Researcher: The surface this nanobody covers on bacterial large ribosomal subunit protein bL21 is made of several strands and a neighbouring loop. Numbering runs sequentially along each chain, not by an antibody scheme.

The target sequence is: MIAVIETSGRQYIVEEGKKIVLQRVKKRNGDAVVFDKVLLISGTGAFEVGNPYLSKASVTGKIVRDTKKKITVWKFKSKVRYRKKKGYTNNYSEVLIESIKH

The starting binder is: EVQLVESGGGLVQPGGSLRLSCAASGRTFSRYDMAWFRQAPGQEREFVAGIRASNGRTLYADSVRGRFTNSRDNSKNTLYLQMNSLRAEDTAVYYCAAFQITPPRGGDYADFRLYWGQGTLVTVSS

Folding the sequences together gives this model.
Amino acid sequence: MIAVIETSGRQYIVEEGKKIVLQRVKKRNGDAVVFDKVLLISGTGAFEVGNPYLSKASVTGKIVRDTKKKITVWKFKSKVRYRKKKGYTNNYSEVLIESIKH
Amino acid sequence: EVQLVESGGGLVQPGGSLRLSCAASGRTFSRYDMAWFRQAPGQEREFVAGIRASNGRTLYADSVRGRFTNSRDNSKNTLYLQMNSLRAEDTAVYYCAAFQITPPRGGDYADFRLYWGQGTLVTVSS
């Protein structure tokens, strides 16, 4: 069973027992998180599709750790190439998907 | 981008049959899960029958199992719904849908899109 959820303006394909990586959520490791904007569920016997959301559906997960990723950005100008390198650290939360309720 | 056009709807008596077609254009048909949904007046759109892209397995709502047959012809980019033993409660607008579902890959977000046809009306009435 898989679902498509929407959170923070992005869509994620989720499956029970699998992890996803999201923008940092302000919760401690081990805390529960609930996603109530579910667009689609693909079960063993049916597809369920929301309009736009399945109002009776939710996905629950657990914060398992925080992850940091560094991003490099390049800029170019017109016919003169110049290189402007900037390093950023983005903070993410790793979430274990525990259940898809529908 | 995918365009879906349903056809084959009409007026039929109870116990009759109809065959619906859904022609897909603009993309490789075989990469998408495909499904039929229906919507009666005042009701939410409900699943009828589907075909999984990953393994070709056909799926049926319990209300239509044994009466409807879903099939796909990849050479014609067409999904078919053979509807037999029709009942008054089968009256609805029937919609074809296409979407792609892949398992999660370690935190990557996905650009998910769902495509619908404009629908074809099936009326089952004496």

How do they meet?

Modeller: The binder's CDR3 lies along target residues Arg10 to Ile13 and reaches Val4 and Leu40. CDR2 meets the target's Ser42, Gly43 and Thr44, while framework and CDR side chains gather around its Phe47 and Val49. All structures and outcomes here are a model's predictions, not laboratory measurements.

Researcher: What happens with lysine in place of the binder's Arg52, serine in place of Arg57 and lysine in place of Tyr109?

Modeller: Computed binding goes down. Originally, Arg52 hydrogen-bonds to the target's Ser42 and Gly43 backbone, Arg57 to its Thr44 backbone, and Tyr109 rests against its Arg10 and Tyr12. Lysine keeps arginine's charge but lacks its flat, branched set of hydrogen-bond donors. The variant has no reliable pose, so its contacts are unknown.

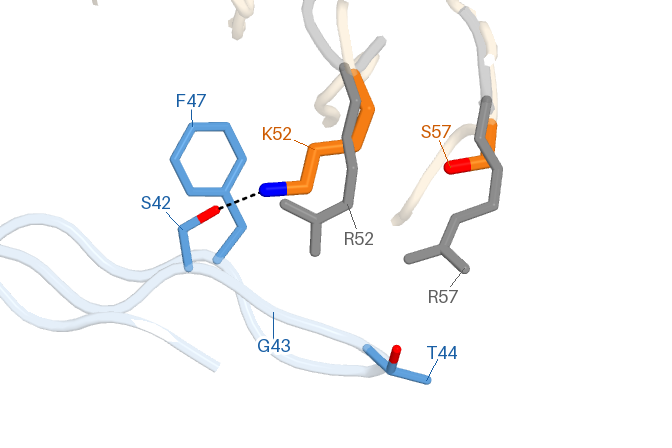
Lysine in place of Arg52 and serine in place of Arg57 near target Ser42, Gly43, Thr44 and Phe47, with old side chains gray, new ones orange and target residues blue. Only one of the repeated predictions is pictured each time, with dashes for its possible hydrogen bonds; the text goes by what most predictions agree on, which may be fewer bonds.

Researcher: And glutamine in place of Arg52, with tryptophan in place of both Ile101 and Gly106 in CDR3?

Modeller: The modelled interaction gets weaker. Ile101 normally lies against the target's Ile13, and Gly106 has no stable contact. Two bulky rings may crowd CDR3, and glutamine has less reach than arginine, but the placement is too uncertain to tell.

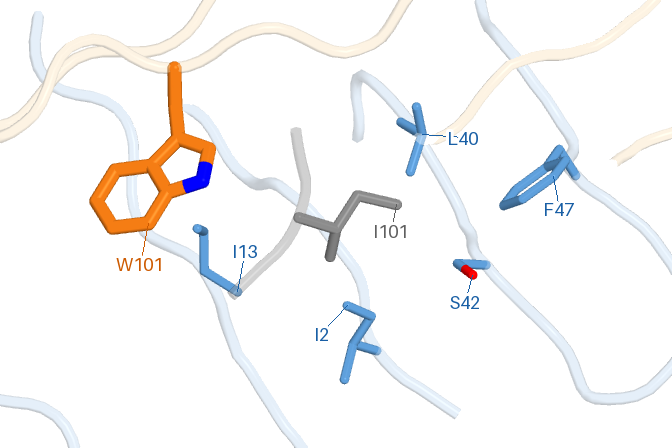
Tryptophan in place of Ile101, overlaid on the earlier pose near target Ile13, Leu40 and Phe47.

Researcher: What about glutamate in place of Arg57, isoleucine in place of Pro103 and alanine in place of Pro104?

Modeller: Computed binding falls, and no clear pose emerges. Glutamate cannot donate Arg57's hydrogen bond. Of the prolines, only Pro103 grazes the target, at Ile13, but replacing both could loosen CDR3.

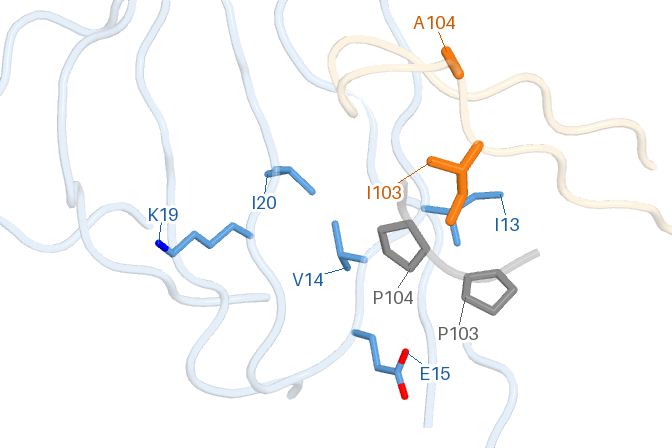
Isoleucine in place of Pro103 and alanine in place of Pro104, overlaid on the earlier pose near target Ile13, Val14 and Glu15.

Researcher: Suppose CDR3 has tryptophan in place of Tyr109 and leucine in place of Ala110?

Modeller: That weakens the modelled interaction. Ala110 pairs backbone to backbone with the target's Gln11 and touches its Ile13. Enlarging two neighbours might disturb that close approach, though there is no trustworthy structure to confirm it.

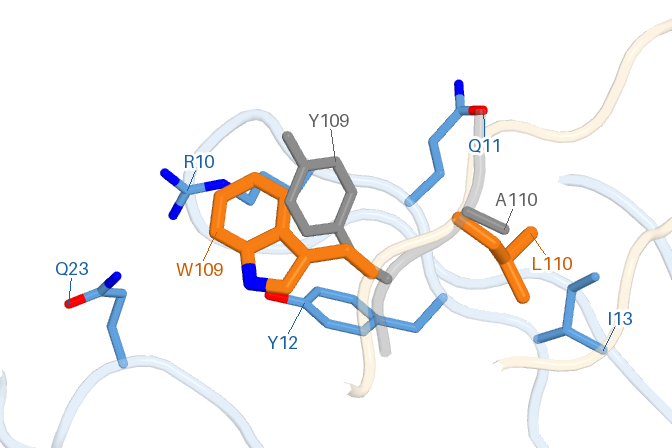
Tryptophan in place of Tyr109 and leucine in place of Ala110, overlaid on the earlier pose near target Arg10 to Ile13.

Researcher: How about leucine in place of Arg57, valine in place of Leu59 and asparagine in place of Ile101?

Modeller: Computed binding goes down, with the binder's position unresolved. Leu59, in CDR2, ordinarily leans on the target's Phe47, and valine is shorter. Asparagine brings a polar amide to where Ile101 meets the target's greasy Ile13. Either could be costly.

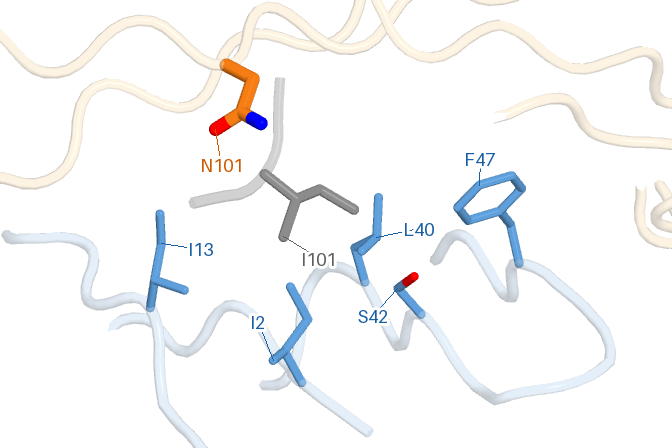
Asparagine in place of Ile101, overlaid on the earlier pose near target Ile13, Leu40 and Phe47.

Researcher: And alanine in place of Ile101, glutamine in place of Gly107 and phenylalanine in place of Tyr109?

Modeller: The modelled interaction is weaker, and the pose is doubtful. Alanine removes most of the side chain that meets the target's Ile13, a plausible cause. Gly107 has no stable contact to lose, and phenylalanine keeps the ring, but the effects cannot be separated.

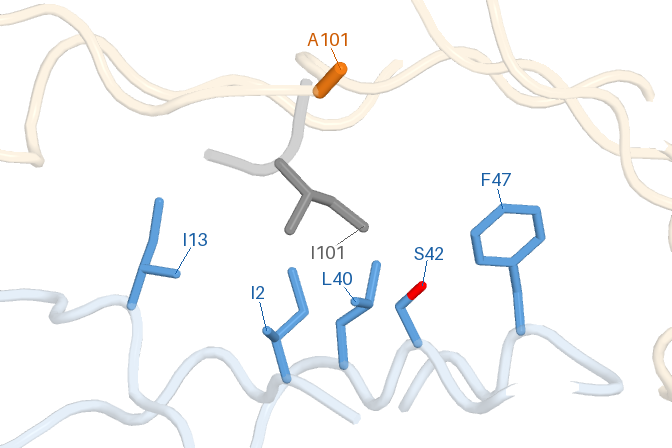
Alanine in place of Ile101, overlaid on the earlier pose near target Ile13, Leu40 and Phe47.

Researcher: What of tryptophan in place of Phe99, leucine in place of Pro103 and phenylalanine in place of Tyr109?

Modeller: Computed binding goes up sharply, making this the best design so far, and all three mutations carry forward. Trp99 keeps the old ring's contacts with the target's Leu40 and Phe47 and extends to Val49. Leu103 settles against the target's Ile13, and Phe109 stays on its Arg10 and Tyr12. Fuller coverage of nonpolar surface is a likely reason, though no one mutation can take the credit.

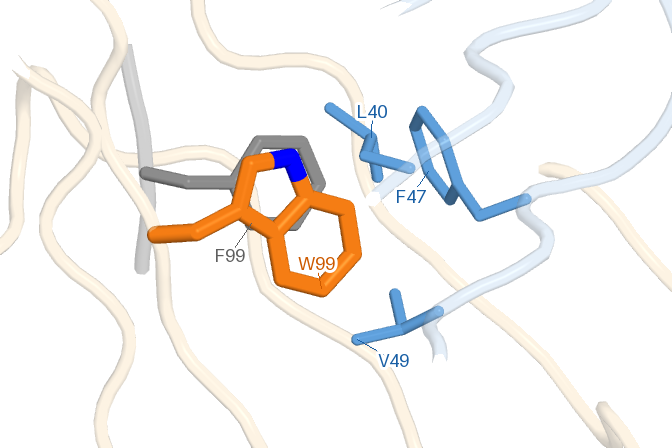
Tryptophan in place of Phe99, beside target Leu40, Phe47 and Val49.

Researcher: From there, what about leucine in place of the binder's Gly50, serine in place of Asp108 and tyrosine in place of Phe109?

Modeller: The modelled interaction gets much weaker, with no dependable pose. Gly50, in CDR2, just brushes the target's Phe47, and Asp108 skims its Tyr12 and Val21. Leucine may need room that glycine leaves free, and the returning hydroxyl at 109 may also hurt.

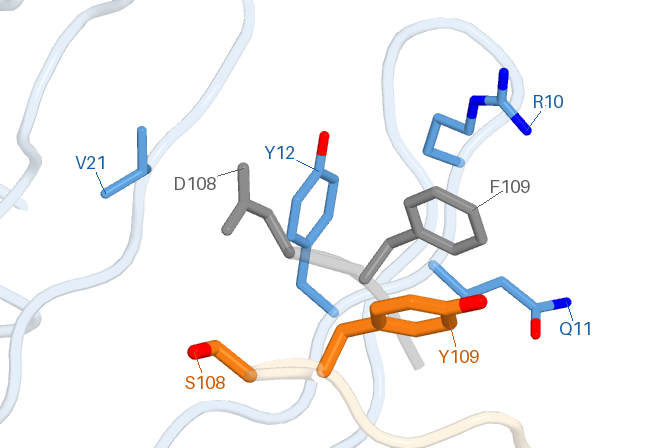
Tyrosine in place of Phe109 and serine in place of Asp108, overlaid on the earlier pose near target Arg10, Tyr12 and Val21.

Researcher: And asparagine in place of Asp33, glutamate in place of Arg57 and glutamine in place of Asp111?

Modeller: Computed binding drops. In CDR1, Asn33 only grazes the target's Phe47, where aspartate sits snugly. Arg57 has no steady contact by now, and Glu57 merely skims the target's Thr44. Position 111 stays marginal, while the binder's Ala110 loses its packing against the target's Gln11. These small shifts offer only a partial explanation.

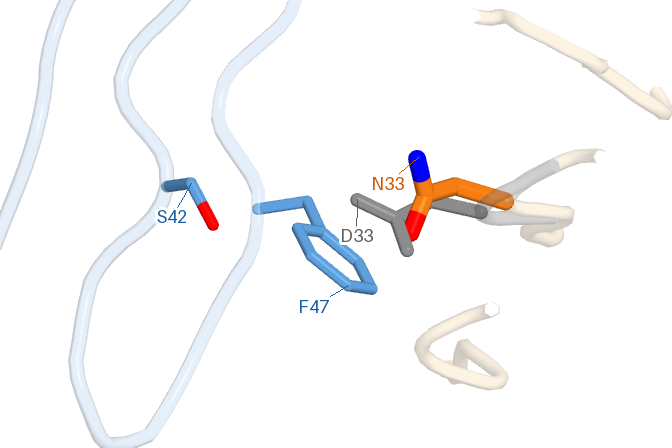
Asparagine in place of Asp33, near target Ser42 and Phe47.

Researcher: What does phenylalanine in place of Trp99 do, together with serine in place of Ala110?

Modeller: Computed binding goes down steeply, and the binder cannot be placed reliably. The smaller ring presumably gives up its reach to the target's Val49, while serine adds a hydroxyl where alanine nestles against the target's Gln11, Tyr12 and Ile13.

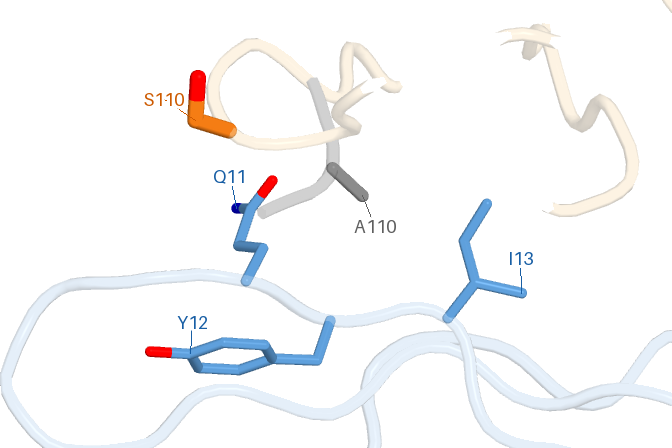
Serine in place of Ala110, overlaid on the earlier pose near target Gln11, Tyr12 and Ile13.

Researcher: How about asparagine in place of Arg57 and glycine in place of Leu114?

Modeller: The modelled interaction weakens. Neither residue at 57 holds a contact, so the likelier cause is in CDR3, where glycine abandons Leu114's packing on the target's Val49. The framework's Glu44 gains a salt bridge to the target's Lys56, and its Trp116 a hydrogen bond to the target's Gly50 backbone, but these apparently do not compensate.

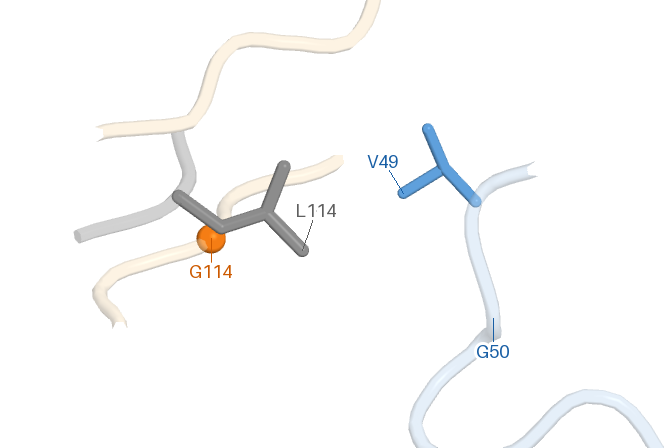
Glycine in place of Leu114, near target Val49 and Gly50.

Researcher: And glycine in place of Leu114 with tyrosine in place of Phe109?

Modeller: Here computed binding goes down a long way. The contact from 114 to the target's Val49 vanishes again, and the binder's Asp33 and Leu59 lose packing around the target's loop and Phe47. Tyr109 adds a hydrogen bond to the target's Arg10, yet the drop is larger than in the previous variant. That casts suspicion on tyrosine, although position 57 differs too.

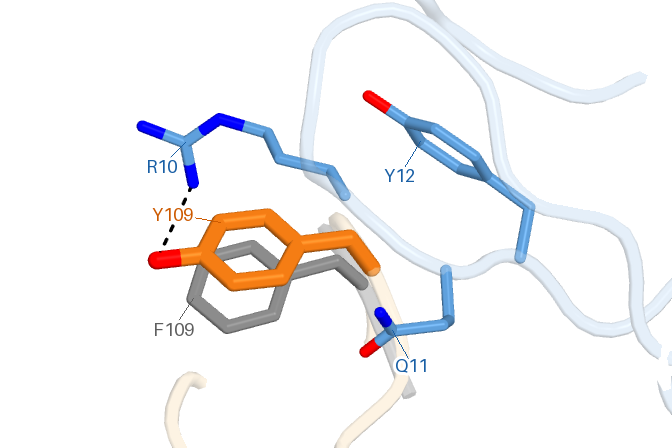
Tyrosine in place of Phe109, beside target Arg10, Gln11 and Tyr12.

Researcher: What about phenylalanine in place of Trp99, tyrosine in place of Phe109 and valine in place of Ala110?

Modeller: The modelled interaction is far weaker. Phe99 falls short of the target's Val49, and the binder's Leu103 leaves the target's Ile13. Tyr109 again hydrogen-bonds to the target's Arg10, while Val110 keeps alanine's contacts. Undoing two earlier mutations seems the likelier cause.

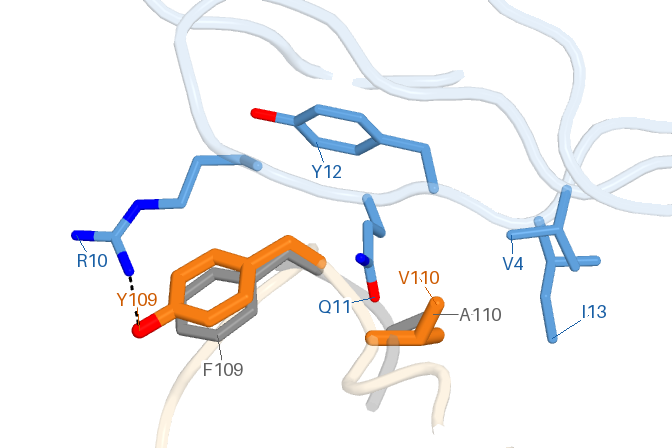
Valine in place of Ala110 and tyrosine in place of Phe109, beside target Val4 and Arg10 to Ile13.

Researcher: And valine in place of Ala110 with serine in place of Gly107?

Modeller: Computed binding goes up, so both mutations join the best design so far. Val110 keeps the backbone hydrogen bond to the target's Gln11 and the packing along Gln11 to Ile13. Valine suits an extended backbone and may fill this spot better. Ser107 makes no stable contact but could shape CDR3, where Asp108 now rests on the target's Val21 and Leu103 slips off its Ile13. Either mutation may contribute.

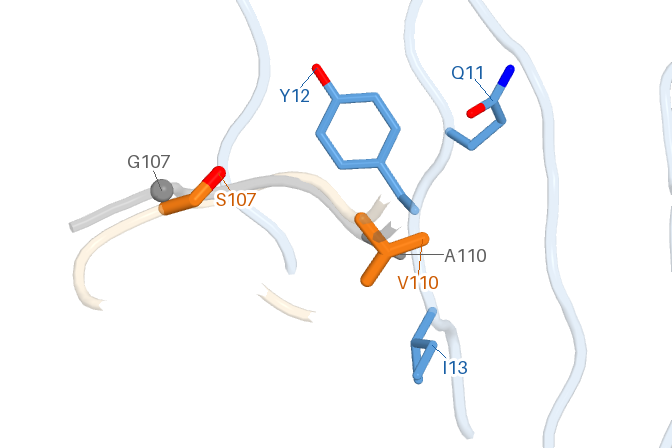
Valine in place of Ala110 and serine in place of Gly107, near target Gln11, Tyr12 and Ile13.

Researcher: What happens with asparagine in place of the binder's Gly50, phenylalanine in place of Asp108 and glutamate in place of Phe112?

Modeller: The modelled interaction gets much weaker, and no convincing pose remains. Phe112, in CDR3, sits among the target's Val4, Gln11, Leu39 and Leu40. Putting a charge in that mostly hydrocarbon setting is probably expensive, though added bulk at 50 and 108 may share the blame.

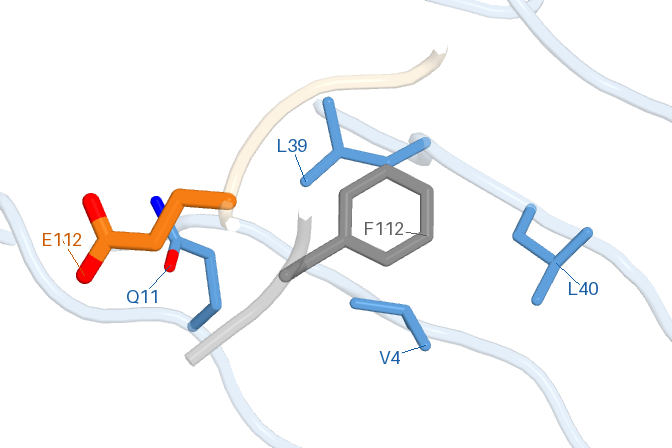
Glutamate in place of Phe112, overlaid on the earlier pose near target Val4, Gln11, Leu39 and Leu40.

Researcher: And phenylalanine in place of Trp99, alanine in place of Ile101 and aspartate in place of Val110?

Modeller: Computed binding falls heavily, leaving the pose undetermined. Ile101 by now touches the target's Val4, Ile13 and Leu40. Shrinking it along with Trp99 probably uncovers nonpolar surface, while aspartate puts a charge beside the target's Ile13.

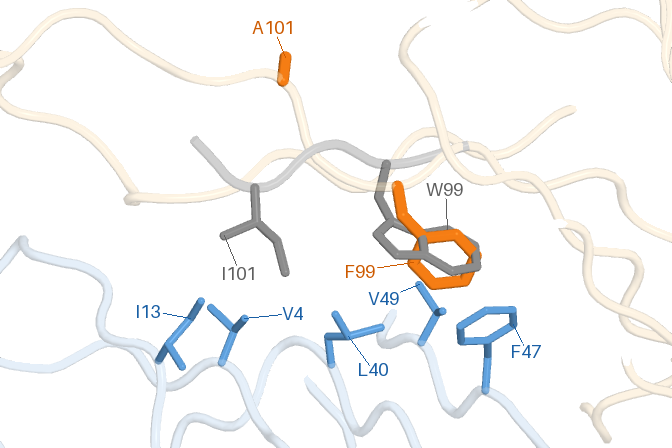
Phenylalanine in place of Trp99 and alanine in place of Ile101, overlaid on the earlier pose near target Val4, Ile13, Leu40, Phe47 and Val49.

Researcher: How about phenylalanine in place of Leu59, threonine in place of Asp108 and leucine in place of Phe109?

Modeller: The modelled interaction weakens greatly. Phe59 adds the target's Thr44 to leucine's contacts with Gly45 and Phe47, and Leu109 still meets its Arg10 and Tyr12. Thr108 trades the target's Val21 for Ile13 and Ile20, pairing with the Ile13 backbone, while the binder's Ile101 loses that residue. CDR3 may be displaced, but the contacts do not explain so large a fall.

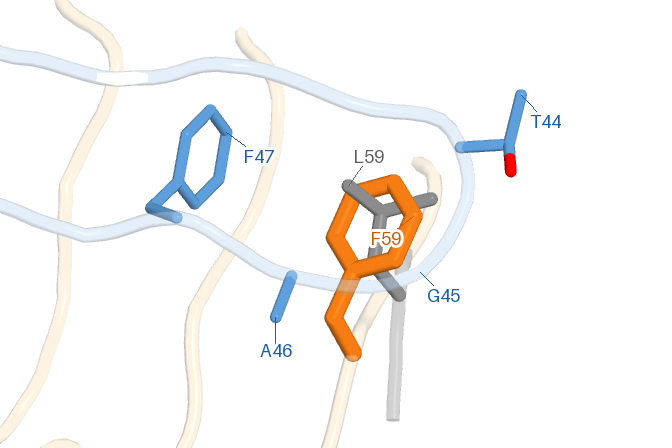
Phenylalanine in place of Leu59, beside target Thr44, Gly45, Ala46 and Phe47.

Researcher: What of leucine in place of the binder's Gly50, with tyrosine in place of Phe109?

Modeller: Computed binding goes down sharply. Leu50 presses on the target's Phe47, but the binder's Arg52 loses both that ring and its hydrogen bond to the target's Gly43 backbone, which suggests crowding. Tyr109 bonds to the target's Arg10, once more without rescuing the variant.

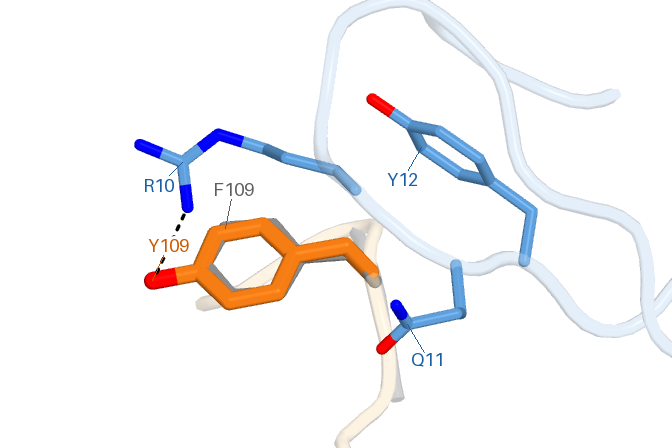
Tyrosine in place of Phe109, beside target Arg10, Gln11 and Tyr12.

Researcher: And tyrosine in place of Arg52 with serine in place of Val110?

Modeller: The modelled interaction gets weaker. Tyr52 keeps contact with the target's Phe47 but loses the hydrogen bonds to Ser42 and Gly43. Ser110 retains the backbone pairing and adds a hydrogen bond to the target's Ile13 backbone, yet gives up packing on Gln11 and Tyr12. Both losses plausibly count.

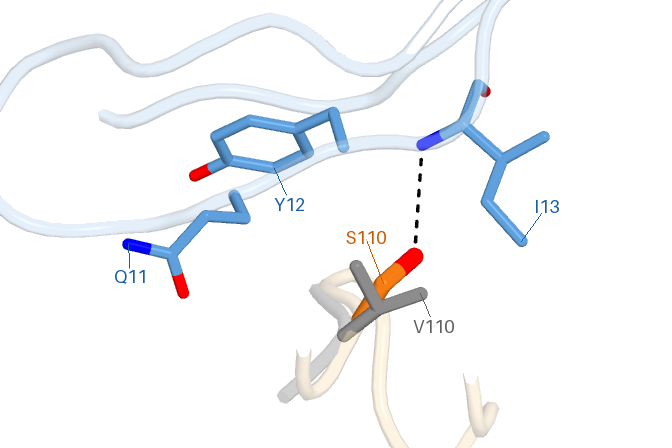
Serine in place of Val110, beside target Gln11, Tyr12 and Ile13.

Researcher: Which design comes out best overall?

Modeller: The one carrying Trp99, Leu103, Ser107, Phe109 and Val110. Its computed binding is far stronger than the starting design's, and its interface is predicted with confidence.

Its sequence is: EVQLVESGGGLVQPGGSLRLSCAASGRTFSRYDMAWFRQAPGQEREFVAGIRASNGRTLYADSVRGRFTNSRDNSKNTLYLQMNSLRAEDTAVYYCAAWQITLPRGSDFVDFRLYWGQGTLVTVSS

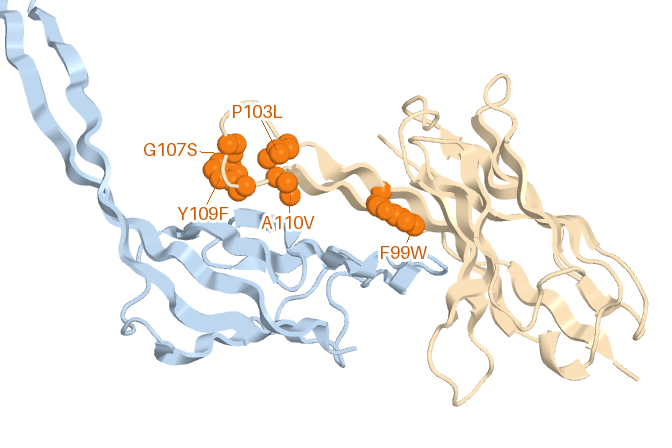
The whole final complex, with the target pale blue, the binder pale orange and side chains that differ from the start as orange spheres.

Researcher: So what does this target want from a binder?

Modeller: The predictions favor close nonpolar packing held by well-placed hydrogen bonds, though the mutations come in groups and each preference is an inference. They favor tryptophan at 99 across the target's Leu40, Phe47 and Val49, with Ile101 and Phe112 covering the patch around its Val4 and Leu40. Along the target's Arg10 to Ile13, they favor phenylalanine at 109 and a compact nonpolar residue at 110, preferably valine, whose backbone pairs with Gln11.

The binder's Arg52 supplies hydrogen bonds to the target's Ser42 and Gly43, with glycine at binder position 50 apparently leaving it room. The binder's Phe37, Phe47 and Leu59 surround the target's Phe47, and its Leu114 and Trp116 cover Val49. The predictions discourage shrinking 99, 101 or 114, adding bulk at 50, replacing Arg52, and putting polar or charged side chains at 101, 110 or 112. An extra hydrogen bond, such as tyrosine offers at 109, is no guarantee of stronger computed binding.